# Nanobody edits against a Halorubellus transcriptional regulator

The nanobody covers a surface of this Halorubellus transcriptional regulator that has two parts: a helical face, where alanines lie among charged and polar side chains, and a neighbouring stretch of strands and loops carrying basic residues.

Target sequence: MSPDVSDLSLEKRVVLLGLASLEAEDGTPAHAPRVRRSCSERVAPHSEAVVGTLDEATVARALNELDASGHVDRVTPDTTSAVGKGRPEFALAAPTDAALSALGDDDALADAVDAVRDAT

Starting nanobody sequence: QVQLQESGGGLVQAGGSLRLSCAASRSTDNIYMMNWYRQPPGMQRELVATIAKDDSTFYADSVKGRFTISRDRARNTVYLQMNSLKPEDTGVYYCNAFADDEELGGFYDYWGQGTQVTVSS

The two are predicted to dock like this:
């Protein structure tokens, strides 16, 4: 479960931090639109490196790729969703403090991480 | 609605190969991601491989270099080529589609029933 975020794109790191912000407030598991709002409301205002807006499709793709890399868990019931249709939700794979510490080592996101910590 | 049907599982000796197929009930062009998950005996389901709408791919570290995900758009089918199989690869393999549902809005998971893969030593 190494939270090695240095190889993640800025987009993925922003999405991961937006999810971490929700988890710090017990707001996870969360679906992609809620993560998108977290990114725009809680991360982007505190980082000059974040330009433009992330649309829902971009956030959803980033969440799936973060799941593939072990940074995020897709939270769906194993057997109840096997043949069904569900709106997937996502949670951090690592403890919130570990994710925030890893993301805070990045100068681009340091102020945003501080803001997330102050709100909790 | 998307219905998914997996096939191609079976019993194979360690070092062998299998090719799994996942047929979708409609065009995969409107599906954002197609995924393979597996559930080893007595363990939680884990992500194995992903193919995105633009054909970019991602793999779990445990299968990189051995497994290849691919897509046949004409057949609405996604494949998982599994080479150099190990006993640790044993499990039920599930196909998953992550897609925008225009009628309900937002992204939804669709799951197949799974296909058993057993790798003997």
């Amino acid at each position: 479960m190494s939270p090695d975020v240095s190889d993640l794109s800025l987009e993925k790191r922003v999405v991961l931090l937006g999810l971490a912000s929700l988890e710090a407030e017990d707001g996870t598991p969360a679906h992609a639109p809620r993560v998108r709002r977290s990114c725009s409301e809680r991360v982007a205002p505190h980082s000059e490196a974040v330009v433009g807006t992330l649309d829902e499709a971009t956030v959803a793709r980033a969440l799936n790729e973060l799941d593939a890399s072990g940074h995020v868990d897709r939270v769906t019931p194993d057997t109840t969703s096997a043949v069904g249709k569900g709106r997937p939700e996502f949670a951090l794979a690592a403890p919130t403090d570990a994710a925030l510490s890893a993301l805070g080592d990045d100068d681009a996101l340091a102020d945003a991480v501080d803001a997330v910590r102050d709100a909790t | 609605q998307v219905q998914l049907q997996e096939s191609g599982g079976g019993l194979v000796q360690a070092g062998g190969s299998l090719r799994l197929s996942c047929a979708a009930s409609r065009s995969t062009d409107n599906i954002y991601m197609m995924n393979w998950y597996r559930q080893p005996p007595g363990m939680q389901r884990e992500l194995v491989a992903t193919i995105a709408k633009d054909d970019s791919t991602f793999y779990a570290d445990s299968v990189k270099g051995r497994f290849t995900i691919s897509r046949d758009r004409a057949r609405n089918t996604v494949y998982l080529q599994m080479n150099s199989l190990k006993p640790e690869d044993t499990g039920v393999y599930y196909c998953n589609a992550f897609a925008d549902d225009e009628e309900l809005g937002g992204f939804y998971d669709y799951w197949g029933q799974g296909t058993q893969v057993t790798v003997s030593s």

All structures and binding changes here are computed from predicted interfaces, not measured. Numbering is sequential along each chain and follows no antibody scheme. Each mutant is made from the parent sequence, meaning the best nanobody so far.

## M33Y/F58I

Met33 in CDR1 lies against target Arg61 and Asn64, and Phe58 in CDR2 against target Ala68. The M33Y/F58I mutant is predicted to be strongly affinity-enhancing and becomes the parent sequence.

Tyr33 keeps the methionine's contacts and adds hydrogen bonds to target Glu65 and the Arg61 backbone. Ile58 touches target Glu65 as well as Ala68. A ring tipped with a hydroxyl plausibly suits this polar stretch of helix, although either edit may contribute.

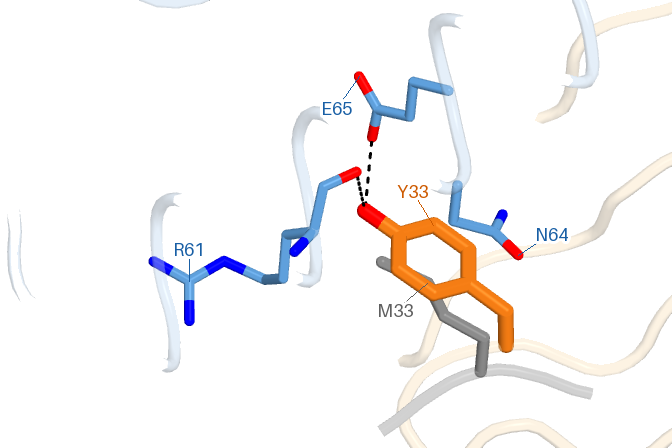
M33Y beside target Arg61, Asn64 and Glu65, with the old side chain gray, the new one orange and target residues blue. Each close-up shows one of several predicted models, with close polar atoms joined by dashes; a bond that most other predictions lack is treated as absent in the text.

## F98V/F107S

In CDR3, Phe98 rests on target Ala60, Asn64 and Pro88, while Phe107 covers target Ala57 and Ala60. The substitutions sharply reduce predicted affinity.

Val98 reaches only target Pro88, Ser107 hydrogen-bonds to target Glu56, and binder Tyr33 loses target Glu65. The new polar contacts probably cannot replace aromatic packing over the alanines.

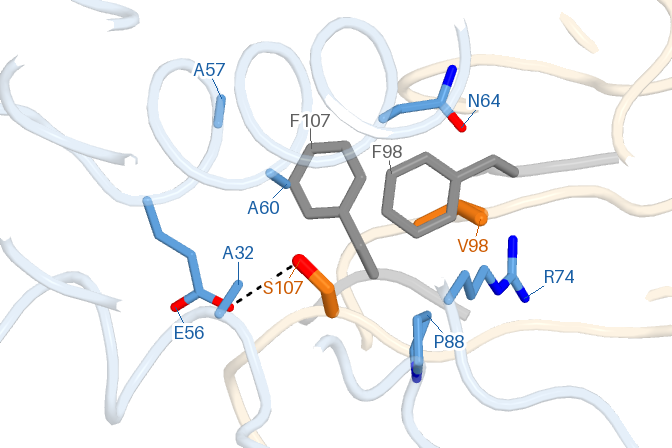
F98V/F107S near target Glu56, Ala57, Ala60 and Pro88.

## F98T/F107D

The same phenylalanines, which share target Ala60, become threonine and aspartate. The model says this greatly weakens the interface.

No reliable pose emerges. Small polar side chains are likely poor partners for the target's alanines and proline.

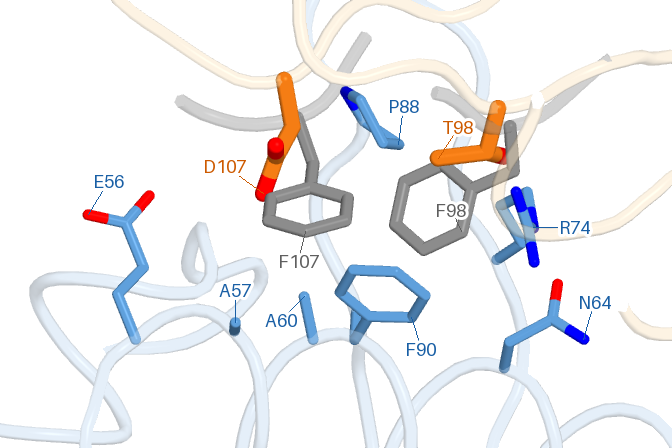
F98T/F107D overlaid on the parent pose, near target Ala57, Ala60 and Pro88.

## Y33L/F98I

Aliphatic residues replace Tyr33, hydrogen-bonded to target Arg61 and Glu65, and Phe98, which spans target Ala60 and Pro88. Following these edits, the target is expected to be bound far worse than by the parent sequence.

The model cannot place this mutant with confidence. Loss of the rings, the hydroxyl or both may be responsible.

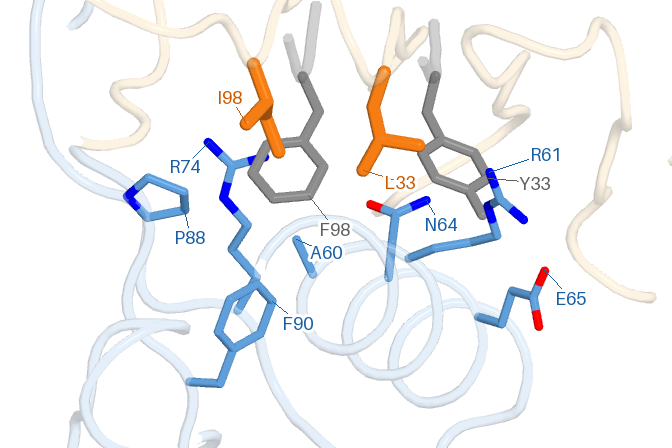
Y33L/F98I near target Ala60, Arg61, Glu65 and Pro88.

## D101N/G106S

In CDR3, Asp101 forms a salt bridge with target Lys85, and Gly106 grazes target Glu56. The mutant is predicted to be strongly affinity-lowering.

Asn101 only brushes the lysine, while Ser106 hydrogen-bonds to the glutamate. The cost may come from leaving the lysine without an acidic partner, or from losing glycine's backbone freedom.

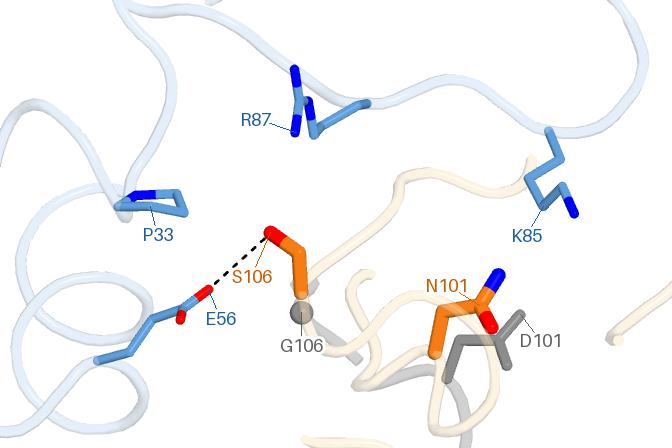
D101N/G106S near target Glu56, Lys85 and Arg87.

## F98W/Y108H

Phe98 sits against target Ala60, Asn64 and Pro88, and Tyr108 in CDR3 lies along target Lys85, Gly86 and Arg87. The substitutions greatly reduce computed affinity.

The pose is uncertain. Tryptophan may be too bulky for its site, and histidine may pack less well than tyrosine.

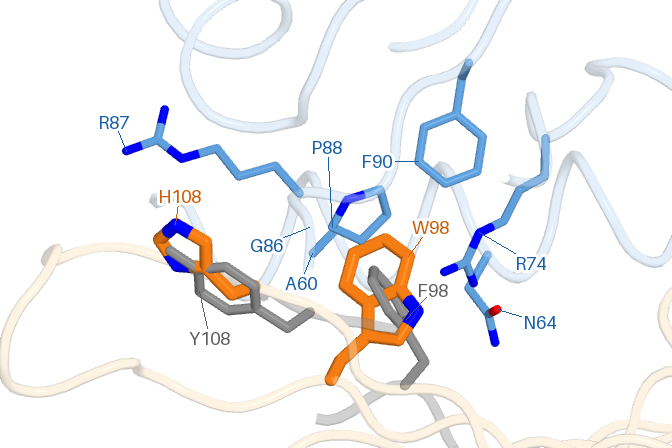
F98W/Y108H near target Ala60, Gly86, Arg87 and Pro88.

## Y33Q/Y59M

Tyr33 contacts target Arg61, Asn64 and Glu65, whereas Tyr59 in CDR2 scarcely reaches target Ala68. In the model, the edits weaken the interface severely.

Gln33 holds only target Asn64, and Met59 makes no stable contact. Although the glutamine hydrogen-bonds to that asparagine, binder Asn35 and Thr50 lose their own bonds to it, suggesting a disrupted polar network.

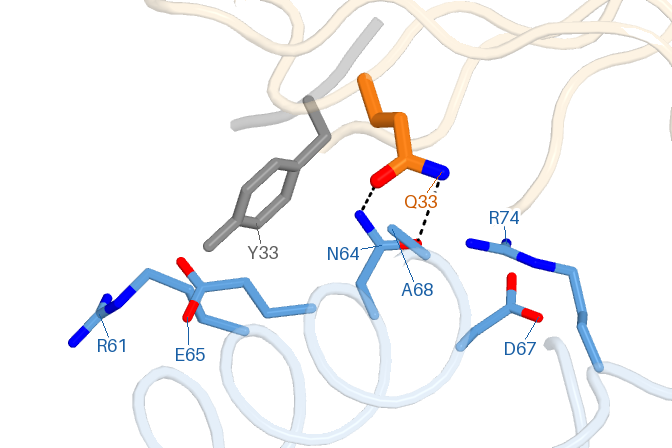
Y33Q near target Arg61, Asn64 and Glu65.

## F98Y/F107W

Larger aromatics replace Phe98 and Phe107, which together cover target Ala57, Ala60, Asn64 and Pro88. The target is then expected to be bound worse than by the parent sequence.

Tyr98 retains target Ala60 and Pro88 and hydrogen-bonds to target Glu56. Trp107 leaves the alanines for that glutamate, and binder Tyr33 loses target Glu65. Keeping rings may soften the loss, but phenylalanine seems the closer fit.

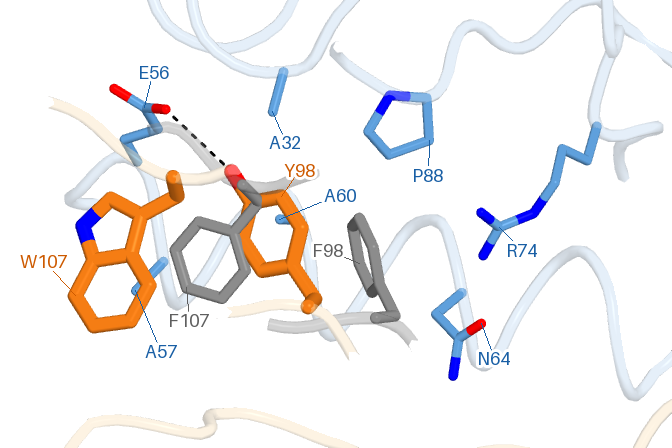
F98Y/F107W near target Glu56, Ala57, Ala60 and Pro88.

## L104I/G106A

In CDR3, Leu104 and Gly106 make only glancing contact with target Lys85 and Glu56, respectively. The mutant is modelled as strongly affinity-lowering.

It has no dependable pose, and such marginal contacts do not explain the loss. An altered loop conformation is one possibility.

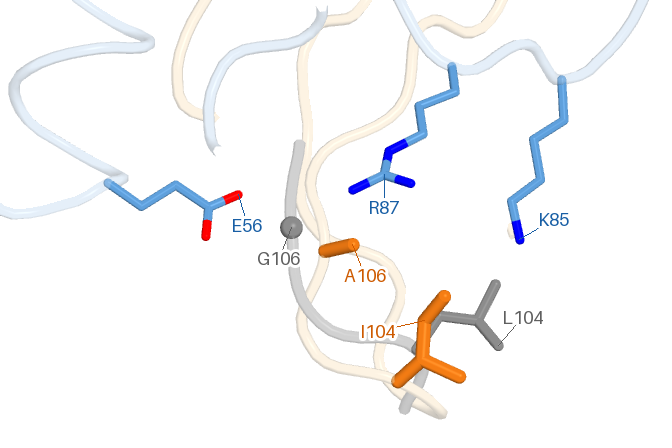
L104I/G106A near target Glu56, Lys85 and Arg87.

## Y33V/G106A

Tyr33 bonds to target Arg61 and Glu65, while Gly106 skims target Glu56. The substitutions cut predicted affinity steeply.

The binding geometry is unresolved. Valine cannot supply tyrosine's side-chain hydrogen bonds, but G106A, shared with the previous mutant, could also be responsible.

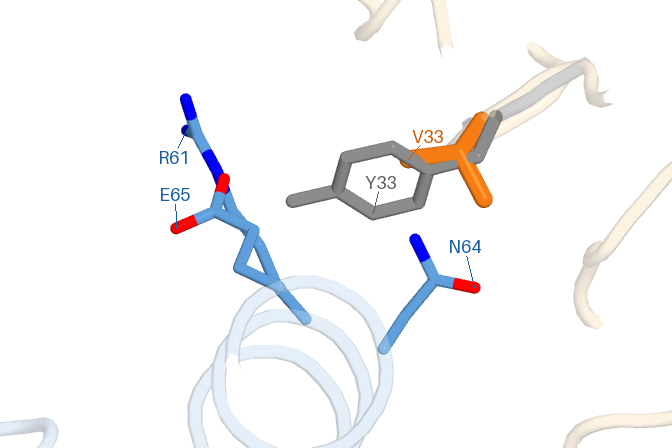
Y33V near target Arg61, Asn64 and Glu65.

## F98D/L104S

Phe98 contacts target Ala60, Asn64 and Pro88, and Leu104 lies at the edge of target Lys85. The model says these edits leave a much weaker interface.

It finds no convincing pose. Burying a carboxylate against alanine and proline is probably costly.

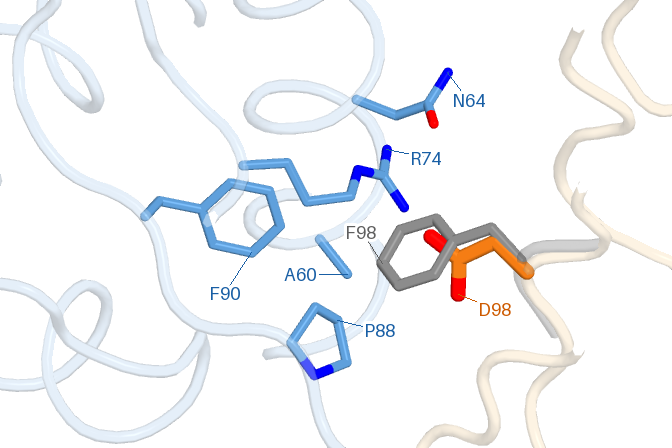
F98D overlaid on the parent pose, near target Ala60, Asn64 and Pro88.

## D101I/L104D

Asp101 is salt-bridged to target Lys85, which Leu104 hardly touches. Following D101I/L104D, the target is expected to be bound better, and this mutant becomes the parent sequence.

Neither new residue contacts the target steadily. Instead, binder Glu102 takes over the salt bridge and Phe107 gains target Arg61, while binder Tyr108 loses target Gly86. The benefit seems indirect, perhaps a loop adjustment that offers the lysine another acid.

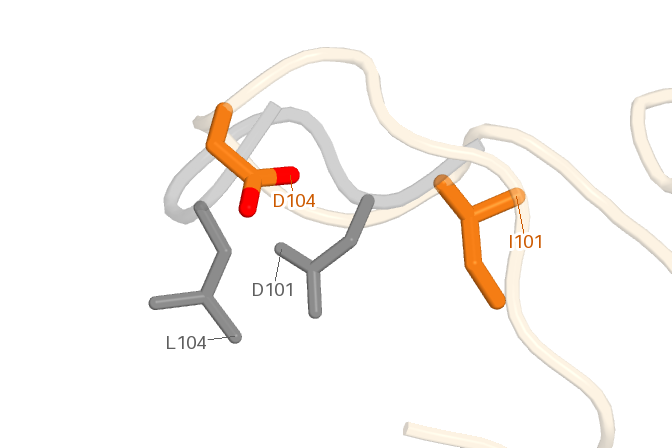
D101I/L104D with the earlier binder overlaid on the new pose and no target residue close enough to draw.

## Y32D/E102P

Tyr32 in CDR1 leans on target Arg61, and Glu102 in CDR3 pairs with target Lys85. The substitutions enhance predicted affinity, and both join the parent sequence.

Asp32 only grazes the arginine, and Pro102 has no lasting contact, but binder Asp104 now bridges to the lysine. Target Arg61 loses its backbone bond to binder Tyr33 and its contact with binder Phe107. The contacts do not clearly explain the gain, though proline may stiffen the loop and Asp32 may complement the nearby positive charge.

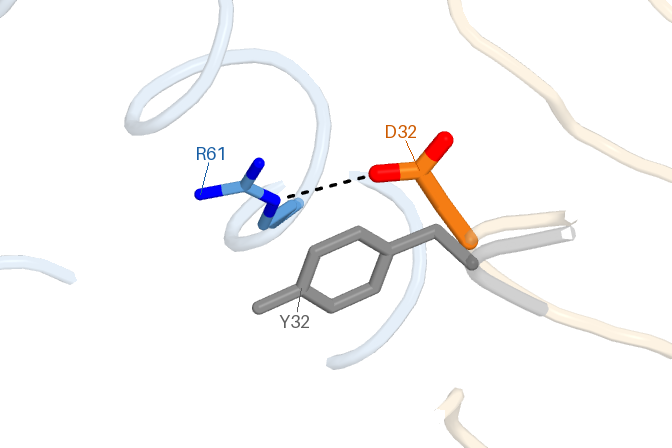
Y32D beside target Arg61.

## F107D/D109E

Phe107 covers target Ala57 and Ala60. Asp109 in CDR3 forms a salt bridge with target Arg74, a backbone hydrogen bond with target Gly86 and a contact with target Pro88. The mutant is computed to be strongly affinity-lowering.

No trustworthy pose results. Charge over the alanines is probably unfavourable, and the longer glutamate may misalign the salt bridge.

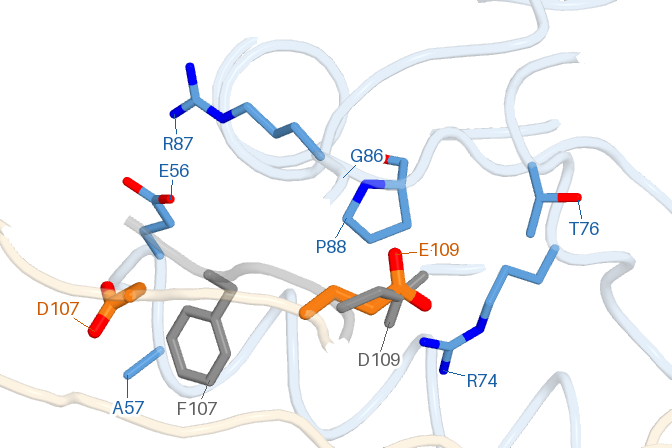
F107D/D109E overlaid on the parent pose, near target Ala57, Arg74 and Gly86.

## Y33F/Y110R

Tyr33 hydrogen-bonds to target Glu65, and Tyr110 in CDR3 rests on target Lys85. According to the model, the edits greatly weaken the interface.

The mutant's placement is uncertain. The missing hydroxyl could matter, as could putting arginine beside a lysine.

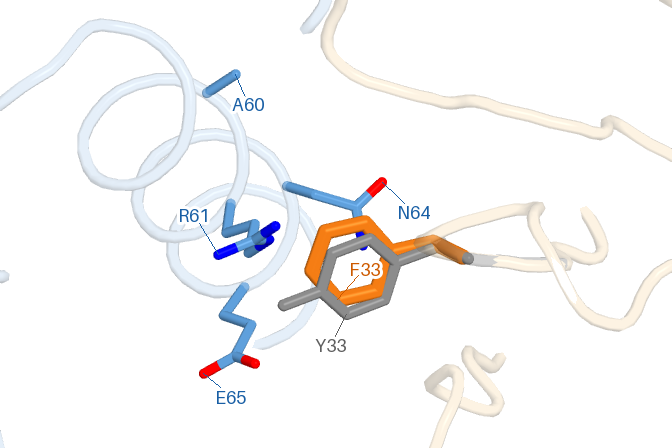
Y33F overlaid on the parent pose, near target Arg61, Asn64 and Glu65.

## F98L/F107D

Phe98 now touches target Ala60, Asn64, Arg74 and Pro88, with Phe107 over target Ala57 and Ala60. After these edits, predicted binding is far worse than for the parent sequence.

The pose shifts: Leu98 keeps only target Asn64 and Arg74, and Asp107 moves to target Val83. The hydrogen bond to target Glu65 and the salt bridge to target Lys85 disappear. The rings therefore seem to help position the whole binder.

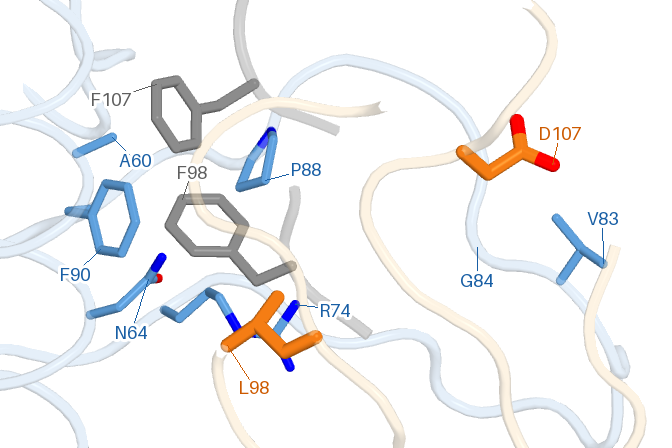
F98L/F107D near target Ala60, Asn64, Arg74 and Val83.

## D104Y/Y108H

Asp104 pairs with target Lys85, and Tyr108 runs along target Lys85, Gly86 and Arg87. The mutant is predicted to be strongly affinity-lowering.

His108 keeps the same neighbours, while Tyr104 touches the lysine without balancing its charge. The lost salt bridge is a likely cause, although Y108H also appears in an earlier weakened mutant.

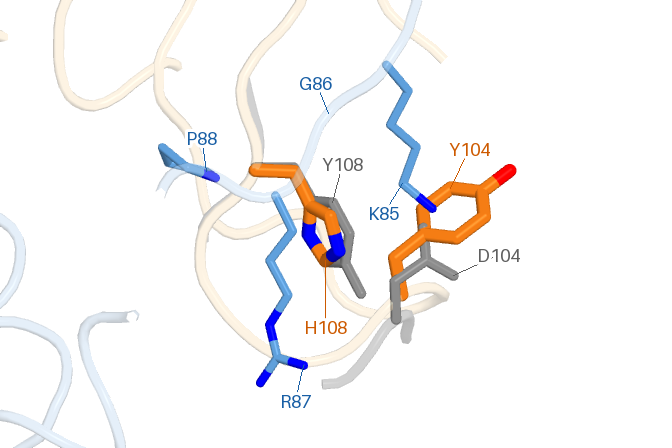
D104Y/Y108H near target Lys85, Gly86 and Arg87.

## Y32D/M33Y/F58I/D101I/E102P/L104D

The best design combines M33Y/F58I, D101I/L104D and Y32D/E102P. Its interface is modelled with confidence, and it is predicted to bind far better than the starting nanobody.

Final sequence: QVQLQESGGGLVQAGGSLRLSCAASRSTDNIDYMNWYRQPPGMQRELVATIAKDDSTIYADSVKGRFTISRDRARNTVYLQMNSLKPEDTGVYYCNAFADIPEDGGFYDYWGQGTQVTVSS

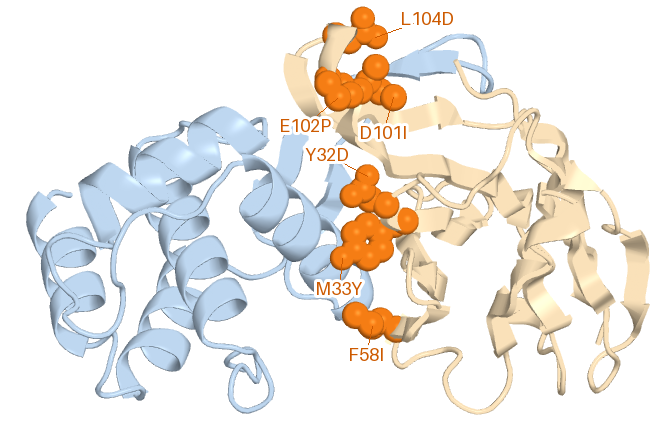
The final complex, with the target pale blue, the binder pale orange and side chains that differ from the start as orange spheres.

## What this target wants from a binder

Because all edits come in pairs, preferences at single positions are inferences. On the helical face, the predictions favour binder Tyr33 against target Arg61, Asn64 and Glu65, accompanied by binder Ile58 over target Ala68. They also favour phenylalanine at binder positions 98 and 107, covering target Ala57, Ala60 and Pro88.

On the basic strands and loops, they favour acids supported by aromatic packing. Binder Asp109 pairs with target Arg74, and binder Tyr108 and Tyr110 lie against target Lys85. Every parent sequence also gives that lysine a CDR3 carboxylate, whether from position 101, 102 or 104.

The predictions argue against resizing either phenylalanine or making it polar, replacing binder Tyr33 or Gly106, and leaving target Lys85 without an acidic partner.